Engineer: A tyrosine on a helix stands out in this site, a broad aromatic surface with charged residues around it. What are we looking at?

Analyst: The target is an HTH lysR-type domain-containing protein from Halomonas, and the chain shown may be one domain of it. LysR-type proteins are typically bacterial transcription regulators that bind DNA. The binder is a nanobody. Every structure and outcome here is computed, judged at the modelled interface, and not measured.

Engineer: Here are the starting sequences, each numbered straight along its chain, without an antibody scheme.

Target: MRAEQVQAFIDVTEHGSFAAAARHTGLKRSTLSAAVNALEDSLGVALFERSGNSLTLTAVGDSVLPDCYRLLTSVSRIKKHCHQHLQGVESQLELPAMTPCPKCFGAR

Starting binder: QVQLQESGGGLVQAGGSLRLSCAASGNTSSINIMGWYRQAPGKEREFVAGIGYRFTEYADSVKGRFTISRDNAKNTVYLQMNSLKPEDTAVYYCAALALRDGLDYWGQGTQVTVSS

Predicted structure:
């Protein structure tokens, strides 16, 4: 399971289709589809229903959304912390965001 | 770039209600999660409530009293605060997170004061 696969799942979920997510992200539809398929394969479950032309979340897909957001929020926090450390010459002001935060979105 | 504007703060008696609003403007399509944090004098900023796609979450201290909601445009988030207590007195901050970009945005805060 890779963070970019979870990000693709979130993008498709929020935009309602692979086509809409591709337009928003600038990625190819096939890239997003491959990422979601790899995520589903690694988890051993389907996250989207494949009925007809409509895209809907499975029950499992809906239930894991909060954890997917928490994962991506933590990835972003790690990257931001490391980036601010490398910019230490500028005496960066660390925002007091989300600590301690049970959801940890935008945490620091 | 995203700008957040809080409104609805003020003075209210204990047991009363108040509704905070946070209007987002700019590139709002990149925002995945919005929420509220608060900071009382001499204390650390703490999470209050958050809303994302098909989920909401609350700090234990506000569950059952506060409700976060979002309008259909997804550009404005509300915090309905009922059964207010003096310990709810704080500056309330709106926050927004754009996960793909790794960016977070903060409002300037709105004062809520609950008198006994």
């Amino acid at each position: 399971m890779r963070a970019e696969q979870v990000q693709a799942f979130i993008d498709v979920t929020e935009h309602g289709s692979f086509a809409a997510a591709a337009r928003h992200t600038g990625l190819k539809r096939s890239t997003l589809s491959a990422a979601v398929n790899a995520l589903e394969d690694s988890l051993g479950v389907a996250l989207f229903e494949r009925s007809g032309n409509s895209l809907t979340l499975t029950a499992v897909g809906d239930s894991v959304l909060p954890d997917c957001y928490r994962l991506l929020t933590s990835v972003s926090r790690i990257k931001k912390h490391c980036h601010q450390h490398l910019q230490g010459v500028e005496s960066q002001l660390e925002l007091p965001a989300m600590t301690p935060c049970p959801k940890c979105f935008g945490a620091r | 770039q995203v700008q957040l504007q809080e409104s609805g703060g003020g003075l209210v008696q204990a047991g009363g209600s108040l509704r905070l609003s946070c209007a987002a403007s700019g590139n709002t399509s990149s925002i995945n999660i919005m929420g509220w944090y608060r900071q009382a004098p001499g204390k650390e900023r703490e999470f209050v409530a958050g809303i994302g796609y098909r989920f909401t979450e609350y700090a234990d201290s506000v569950k059952g009293r506060f409700t976060i909601s979002r309008d259909n445009a997804k550009n404005t988030v509300y915090l309905q605060m009922n059964s207010l207590k003096p310990e709810d007195t704080a500056v309330y901050y709106c926050a927004a997170l754009a996960l793909r970009d790794g960016l977070d945005y903060w409002g300037q805060g709105t004062q809520v004061t609950v008198s006994s």

Engineer: True or false: relative to the parent sequence, Y53S in CDR2 with G102L in CDR3 is predicted to favor binding.

Analyst: False; it is predicted to disfavor binding, by a large margin. In the parent sequence, the binder's Tyr53 covers the target's Thr13, Glu14, Leu65 and Tyr69, while Gly102 only grazes Ser76. The variant has no reliable modelled placement. Serine probably offers too little surface to replace the tyrosine, though Leu102 could share the blame. The parent stays.

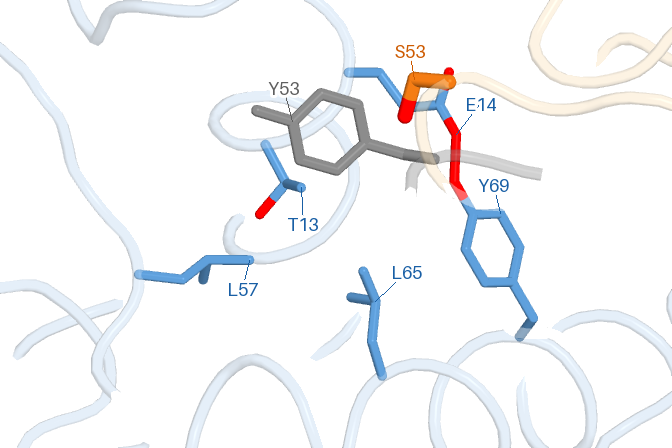
Close-up of Y53S, with the old side chain gray, the new one orange, and the target's Thr13, Glu14, Leu65 and Tyr69 among the residues in blue. These views use one predicted model apiece and draw its polar contacts as dashes; some don't hold up in repeat predictions, and the text doesn't count them.

Engineer: I'd welcome your opinion on whether L97N/L99T, both in CDR3, pushes predicted affinity up or down.

Analyst: Down, and far down. The binder's Leu99 rests against the target's Tyr69, Leu72 and Thr73, and Leu97 lightly touches Thr73. Once both are polar, the model finds no dependable pose. Lost greasy surface is a plausible reason, but the two edits can't be separated. The parent is unchanged.

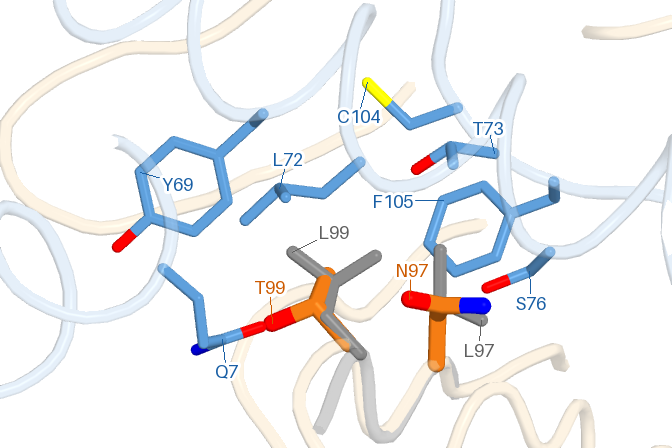
Close-up of L97N and L99T beside the target's Tyr69, Leu72 and Thr73.

Engineer: Would you be able to tell me whether S29Y/S30V/I31D, three neighbors in CDR1, damages the predicted interface?

Analyst: Yes, binding likely suffers, and heavily. The binder's Ser29 sits on the target's His24, Ile31 brushes Glu14, and Ser30 has no lasting contact. The variant's pose can't be trusted. Asp31 may bring a negative charge too near Glu14, but no single edit is isolated. The parent holds its place.

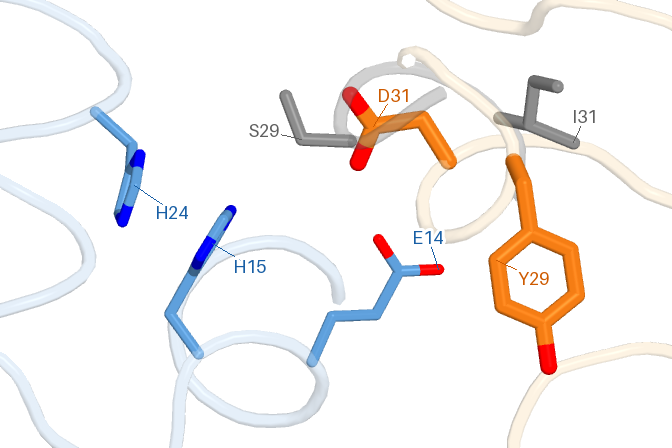
Close-up of S29Y and I31D with the target's Glu14, His15 and His24.

Engineer: Verdict on A95P/R100E, both in CDR3?

Analyst: Detrimental, by a wide predicted margin. The binder's Arg100 forms a salt bridge with the target's Asp11 and lies against Gln7 and Thr25; Ala95 just reaches Met98. The new model is unreliable. Glu100 would likely repel Asp11, although Pro95 may contribute. The parent sequence remains.

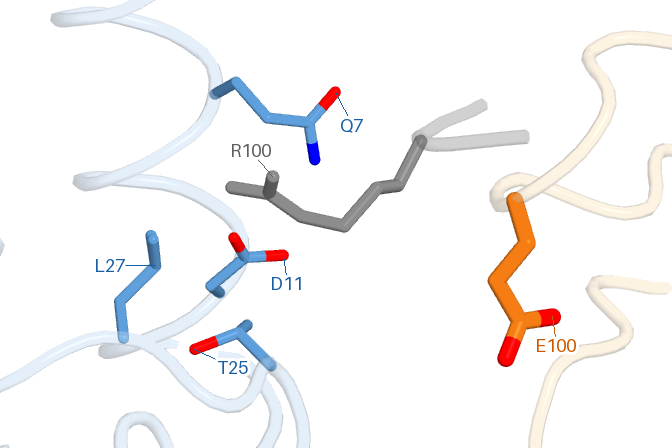
Close-up of R100E laid onto the earlier design's pose, with the target's Gln7, Asp11 and Thr25.

Engineer: True or false: R54G/F55Y in CDR2, plus L99F in CDR3, is predicted to favor binding.

Analyst: False; predicted binding is about the same. Gly54 gives up Arg54's salt bridge to the target's Asp62. Tyr55 touches Pro66 as well as Tyr69, Phe99 adds Gln7 to Leu99's old contacts, and the backbone of the binder's Tyr53 gains a hydrogen bond to Tyr69. The pose shifts, so these gains may offset the lost charge pair. Nothing is carried forward.

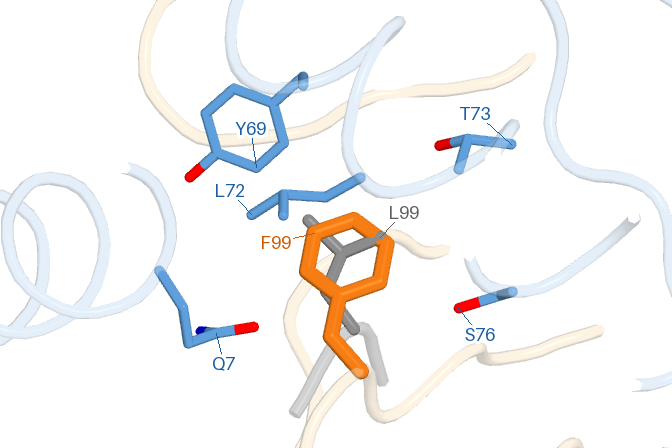
Close-up of L99F near the target's Gln7, Tyr69, Leu72 and Thr73.

Engineer: What is your opinion of R54G again, now with G102P in CDR3: predicted affinity up or down?

Analyst: Down, strongly. Arg54's salt bridge to the target's Asp62 goes, along with Gly102's faint touch on Ser76, and no pose is dependable. Gly54 was tolerated in the previous variant, so its loss of charge alone may not explain this. Pro102 is a suspect, not a proven cause. The parent stays put.

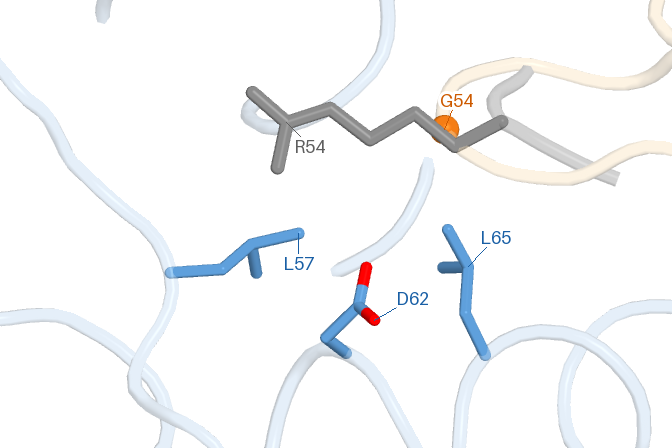
Close-up of R54G with the target's Leu57, Asp62 and Leu65.

Engineer: Can you tell me whether F55L in CDR2, with R100H/G102S in CDR3, damages the predicted interface?

Analyst: Yes, binding likely suffers, plainly though not drastically. Leu55 leaves the target's Tyr69 for Leu65 and Pro66. His100 loses the Asp11 salt bridge and keeps only a light touch on Gln7. Ser102 does gain a hydrogen bond to Ser76. The pose moves too, and that gain seems too small to compensate. We keep the parent.

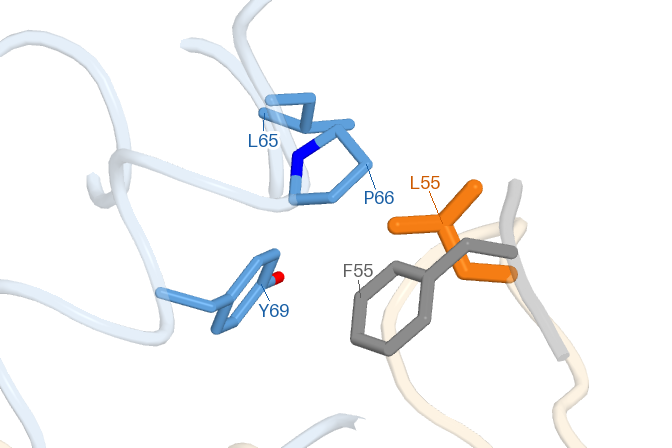
Close-up of F55L beside the target's Leu65, Pro66 and Tyr69.

Engineer: Verdict on L97V/L99E, back in CDR3?

Analyst: Detrimental, with a large predicted drop. Leu99's contacts with the target's Tyr69, Leu72 and Thr73 can no longer be placed with confidence, nor can residue 97's slight touch on Thr73. A charged Glu99 probably suits that largely greasy patch poorly; Val97 is a milder change, but untested alone. The parent is retained.

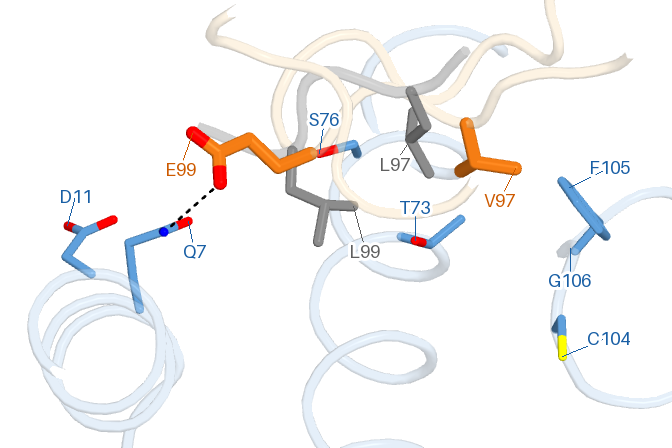
Close-up of L97V and L99E with the target's Gln7, Asp11, Thr73 and Ser76.

Engineer: True or false: Y53K/E57R in CDR2, plus G102R in CDR3, is predicted to favor binding.

Analyst: False; it is predicted to disfavor binding, severely. Tyr53's broad contact with the target's Thr13, Glu14, Leu65 and Tyr69 is at stake, as is Glu57's with Lys103. No trustworthy arrangement emerges. Arg57 would likely repel Lys103, but three edits changed together. None is kept.

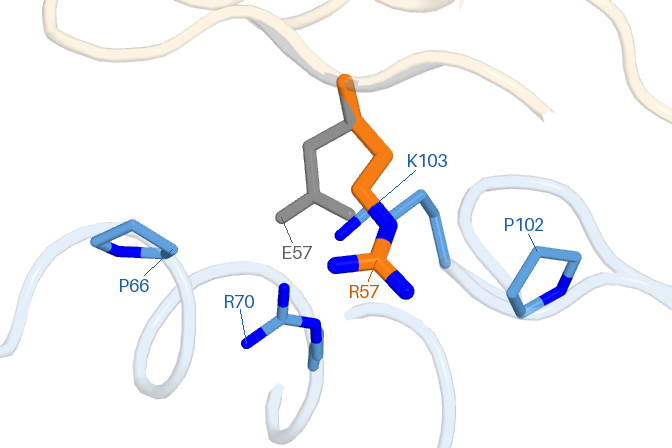
Close-up of E57R laid onto the earlier design's pose, with the target's Pro66, Arg70 and Lys103.

Engineer: Does R54G/F55Y in CDR2, with L103Y in CDR3, push predicted affinity up or down, in your opinion?

Analyst: Down, by a clear but not extreme amount. Arg54's salt bridge to the target's Asp62 and Phe55's contact with Tyr69 are both in doubt, because the pose is unreliable. Leu103 had no steady contact to lose. Gly54 and Tyr55 held level earlier alongside Phe99, so the contacts don't settle the cause. The parent is still the same.

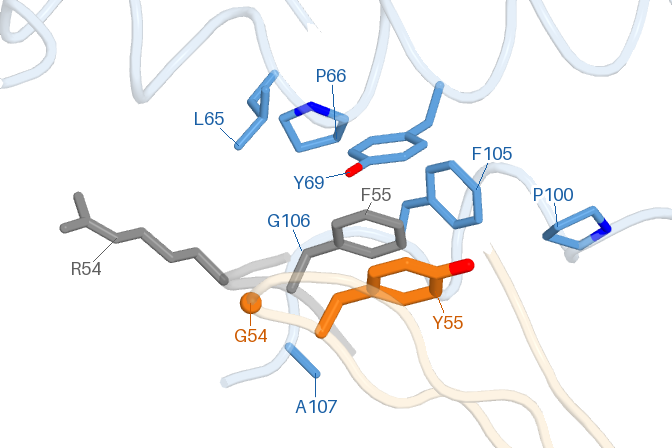
Close-up of R54G and F55Y with the target's Leu65, Pro66 and Tyr69.

Engineer: Would G50S/E57R, both in CDR2, damage the predicted interface?

Analyst: Yes, binding likely suffers, and badly. The binder's Gly50 has no steady contact, while Glu57 rests on the target's Lys103. The variant gives no believable placement. As before, two positive side chains at 57 and 103 would probably repel, though Ser50 isn't cleared. Neither edit goes forward.

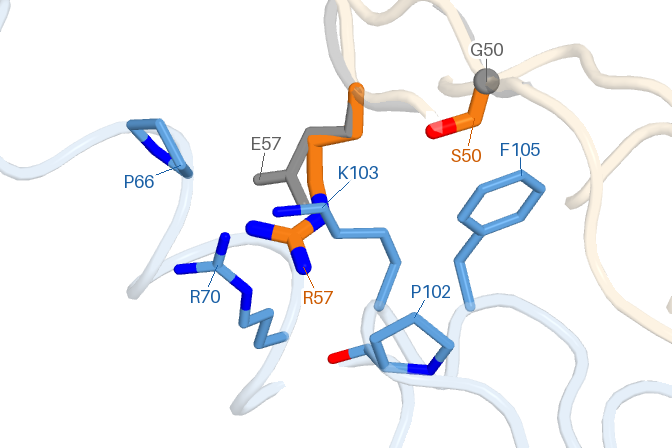
Close-up of G50S and E57R laid onto the earlier design's pose, with the target's Arg70 and Lys103.

Engineer: Verdict on S29L in CDR1, G50Y in CDR2 and R100T in CDR3, made together as S29L/G50Y/R100T?

Analyst: Detrimental, with a large predicted loss. Ser29's contact with the target's His24 and Arg100's hold on Gln7, Thr25 and Asp11 all become uncertain. Thr100 has no charge to pair with Asp11, a likely weakness, but bulky Tyr50 may also matter. The parent survives.

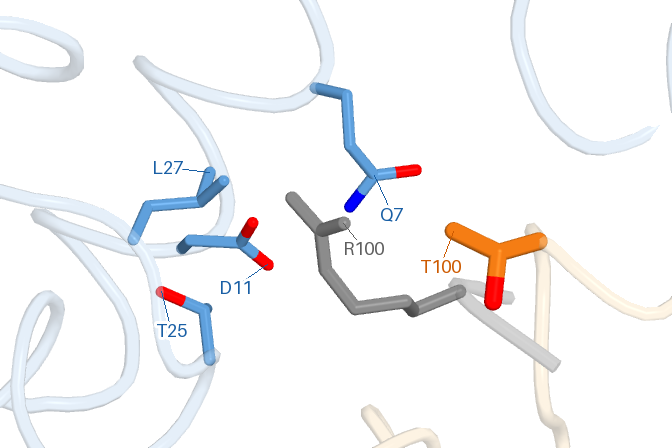
Close-up of R100T with the target's Gln7, Asp11 and Thr25.

Engineer: True or false: R54N in CDR2 with G102E in CDR3 is predicted to favor binding.

Analyst: True; the variant is predicted to be better. Asn54 swaps the salt bridge for hydrogen bonds to the target's Asp62, side chain and backbone, and also touches Leu65 and Pro66. Glu102 replaces a faint touch on Ser76 with a salt bridge to Lys79. That opposite-charge pairing plausibly helps, but the pose shifts and the edits share the credit. Both enter the new parent sequence.

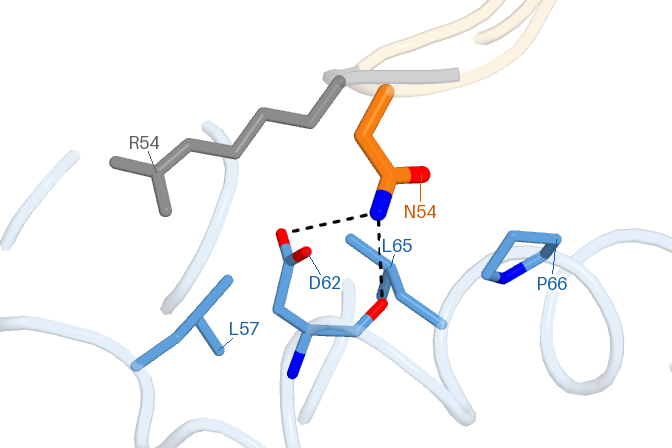
Close-up of R54N with the target's Asp62, Leu65 and Pro66.

Engineer: Starting from that new parent, does N54G in CDR2 with L99F in CDR3 push predicted affinity up or down?

Analyst: Down, a long way. Asn54's hydrogen bonds to the target's Asp62 and Leu99's contacts with Tyr69 and Leu72 can't be recovered in any reliable pose. Gly54 and Phe99 were tolerated together earlier, with Tyr55 and in a different background, so the contacts don't fully explain the drop. Asn54 and Leu99 stay.

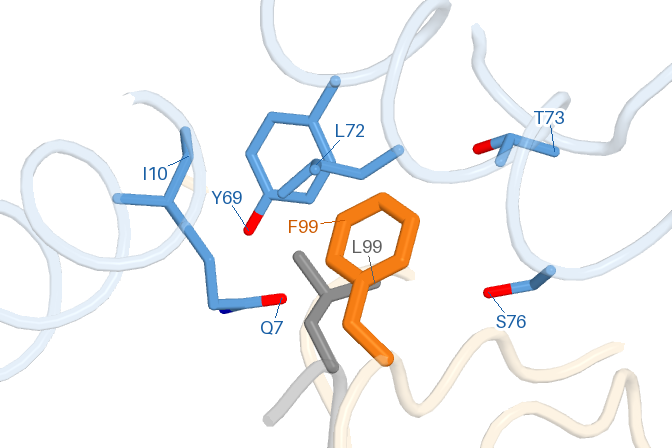
Close-up of L99F with the target's Gln7, Ile10, Tyr69 and Leu72.

Engineer: Can you tell me whether G52F/F55Y in CDR2, with D104E in CDR3, damages the predicted interface?

Analyst: No, it likely benefits binding. Phe52, where glycine had no steady contact, now covers the target's Pro66 and Tyr69. Tyr55 hydrogen-bonds to Asp62, side chain and backbone, as Asn54 loses those bonds. Glu104 keeps Asp104's salt bridge to Lys80, touches Ala97 and hydrogen-bonds to Met98's backbone. Added aromatic surface is one likely contributor, not an isolated one. All three edits join the parent.

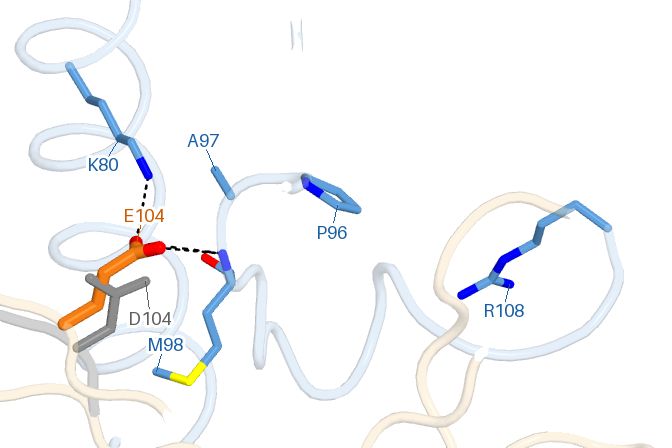
Close-up of D104E with the target's Lys80, Ala97 and Met98.

Engineer: Verdict on N54R in CDR2 and E102Y in CDR3, as N54R/E102Y?

Analyst: Neutral; predicted binding is about the same. Arg54 gains a salt bridge to the target's Asp62, while Tyr102 trades Glu102's salt bridge to Lys79 for contact with Val75, Ser76 and Lys79. Arg100 also loses Thr25. One charge pair gained and one lost may roughly cancel. The parent keeps Asn54 and Glu102.

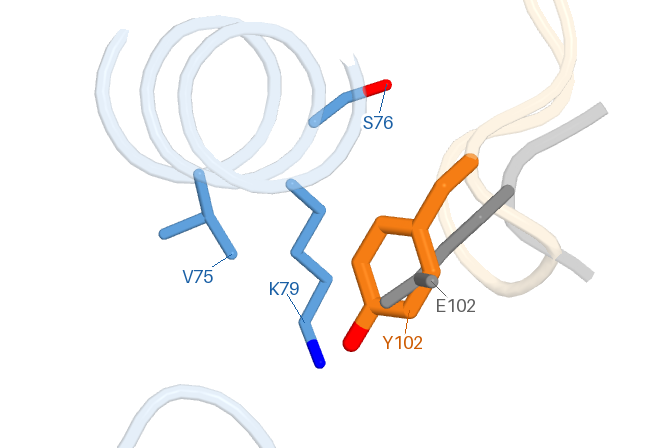
Close-up of E102Y with the target's Val75, Ser76 and Lys79.

Engineer: True or false: I33P in CDR1, with Y55E/E57S in CDR2, is predicted to favor binding.

Analyst: False; it is predicted to disfavor binding, and strongly. Ile33's contact with the target's Tyr69, Tyr55's hydrogen bonds to Asp62 and Glu57's light touch on Arg70 all lose a dependable pose. Glu55 would probably repel Asp62, yet Pro33 and Ser57 remain possible culprits. The parent doesn't change.

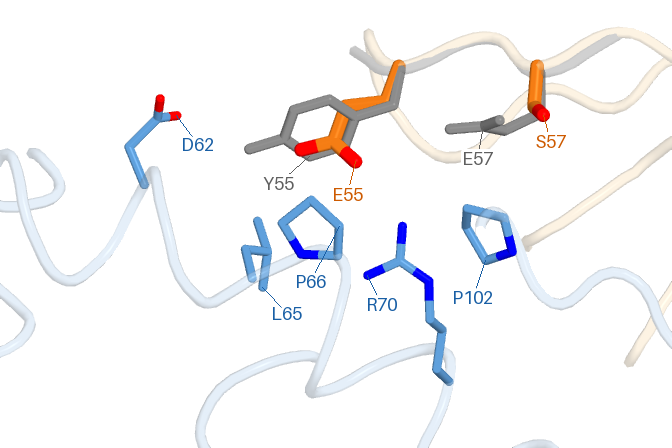
Close-up of Y55E and E57S laid onto the earlier design's pose, with the target's Asp62, Leu65, Pro66 and Arg70.

Engineer: What about N32L in CDR1, F52L in CDR2 and A96P in CDR3, together N32L/F52L/A96P: is predicted affinity up or down?

Analyst: Down, by a large margin. Asn32 hydrogen-bonds to the target's Glu14, Phe52 covers Pro66 and Tyr69, and Ala96 barely meets Met98. None of this survives in a credible model. Leucine can't form Asn32's side-chain hydrogen bond, a likely cost, though the other edits may add to it. All three are dropped.

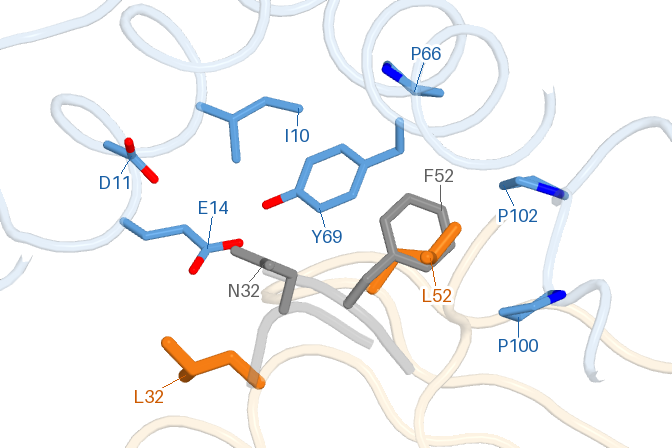
Close-up of N32L and F52L laid onto the earlier design's pose, with the target's Glu14, Pro66 and Tyr69.

Engineer: Would Y53W in CDR2 with A95V in CDR3 damage the predicted interface?

Analyst: No, binding likely holds, about level. Trp53 meets the same target residues as Tyr53: Thr13, Glu14, Leu65 and Tyr69. Val95 stays against Met98, as Ala95 did. One large aromatic probably substitutes well for another here. With no predicted gain, the parent is kept.

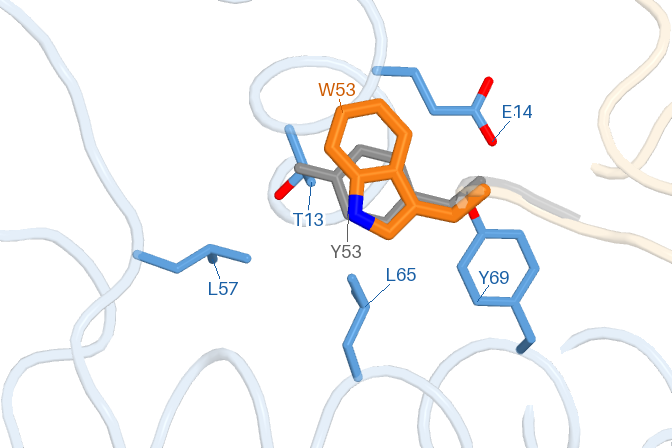
Close-up of Y53W with the target's Thr13, Glu14, Leu65 and Tyr69.

Engineer: Which sequence is the overall best, then?

Analyst: The parent carrying G52F, R54N, F55Y, G102E and D104E. It is predicted to be far better than the start, with moderate confidence in its interface.

Best binder: QVQLQESGGGLVQAGGSLRLSCAASGNTSSINIMGWYRQAPGKEREFVAGIFYNYTEYADSVKGRFTISRDNAKNTVYLQMNSLKPEDTAVYYCAALALRDELEYWGQGTQVTVSS

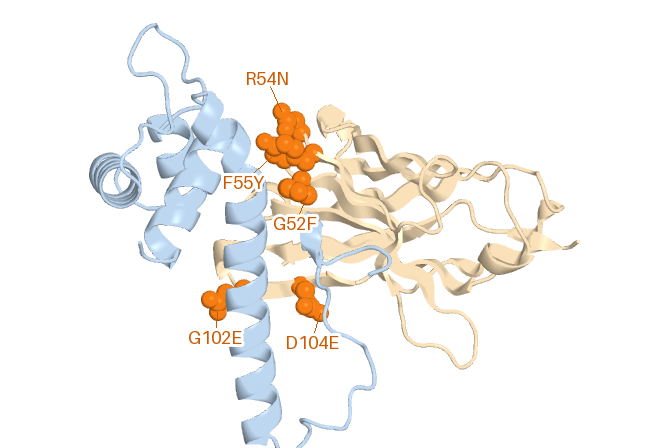
The whole final complex, target pale blue and binder pale orange, with side chains that differ from the start as orange spheres.

Engineer: What does this target want from a binder?

Analyst: The predictions favor aromatic surface around the target's Tyr69: Phe52 and a large aromatic at 53, where Tyr and Trp score alike. Leu99 also suits this patch. Threonine and glutamate there appear only in losing variants, while phenylalanine gives mixed results.

Charges should be matched. Arg100 faces Asp11, and its glutamate, histidine and threonine replacements all sit in losing groups. Glu102 pairs with Lys79, though Tyr102 held level alongside Arg54. An acid at 104 meets Lys80, and glutamate appears in the better design. For Asp62, Tyr55 supplies hydrogen bonds; Arg54 can pair with it too, while Gly54 has mixed results.

Keep Asn32 for Glu14, and be wary of arginine at 57, which appears only in losing groups. The predictions also give no support to proline at 33, 95, 96 or 102. Most of these edits came in groups, so treat each position's lesson as a lead to test alone.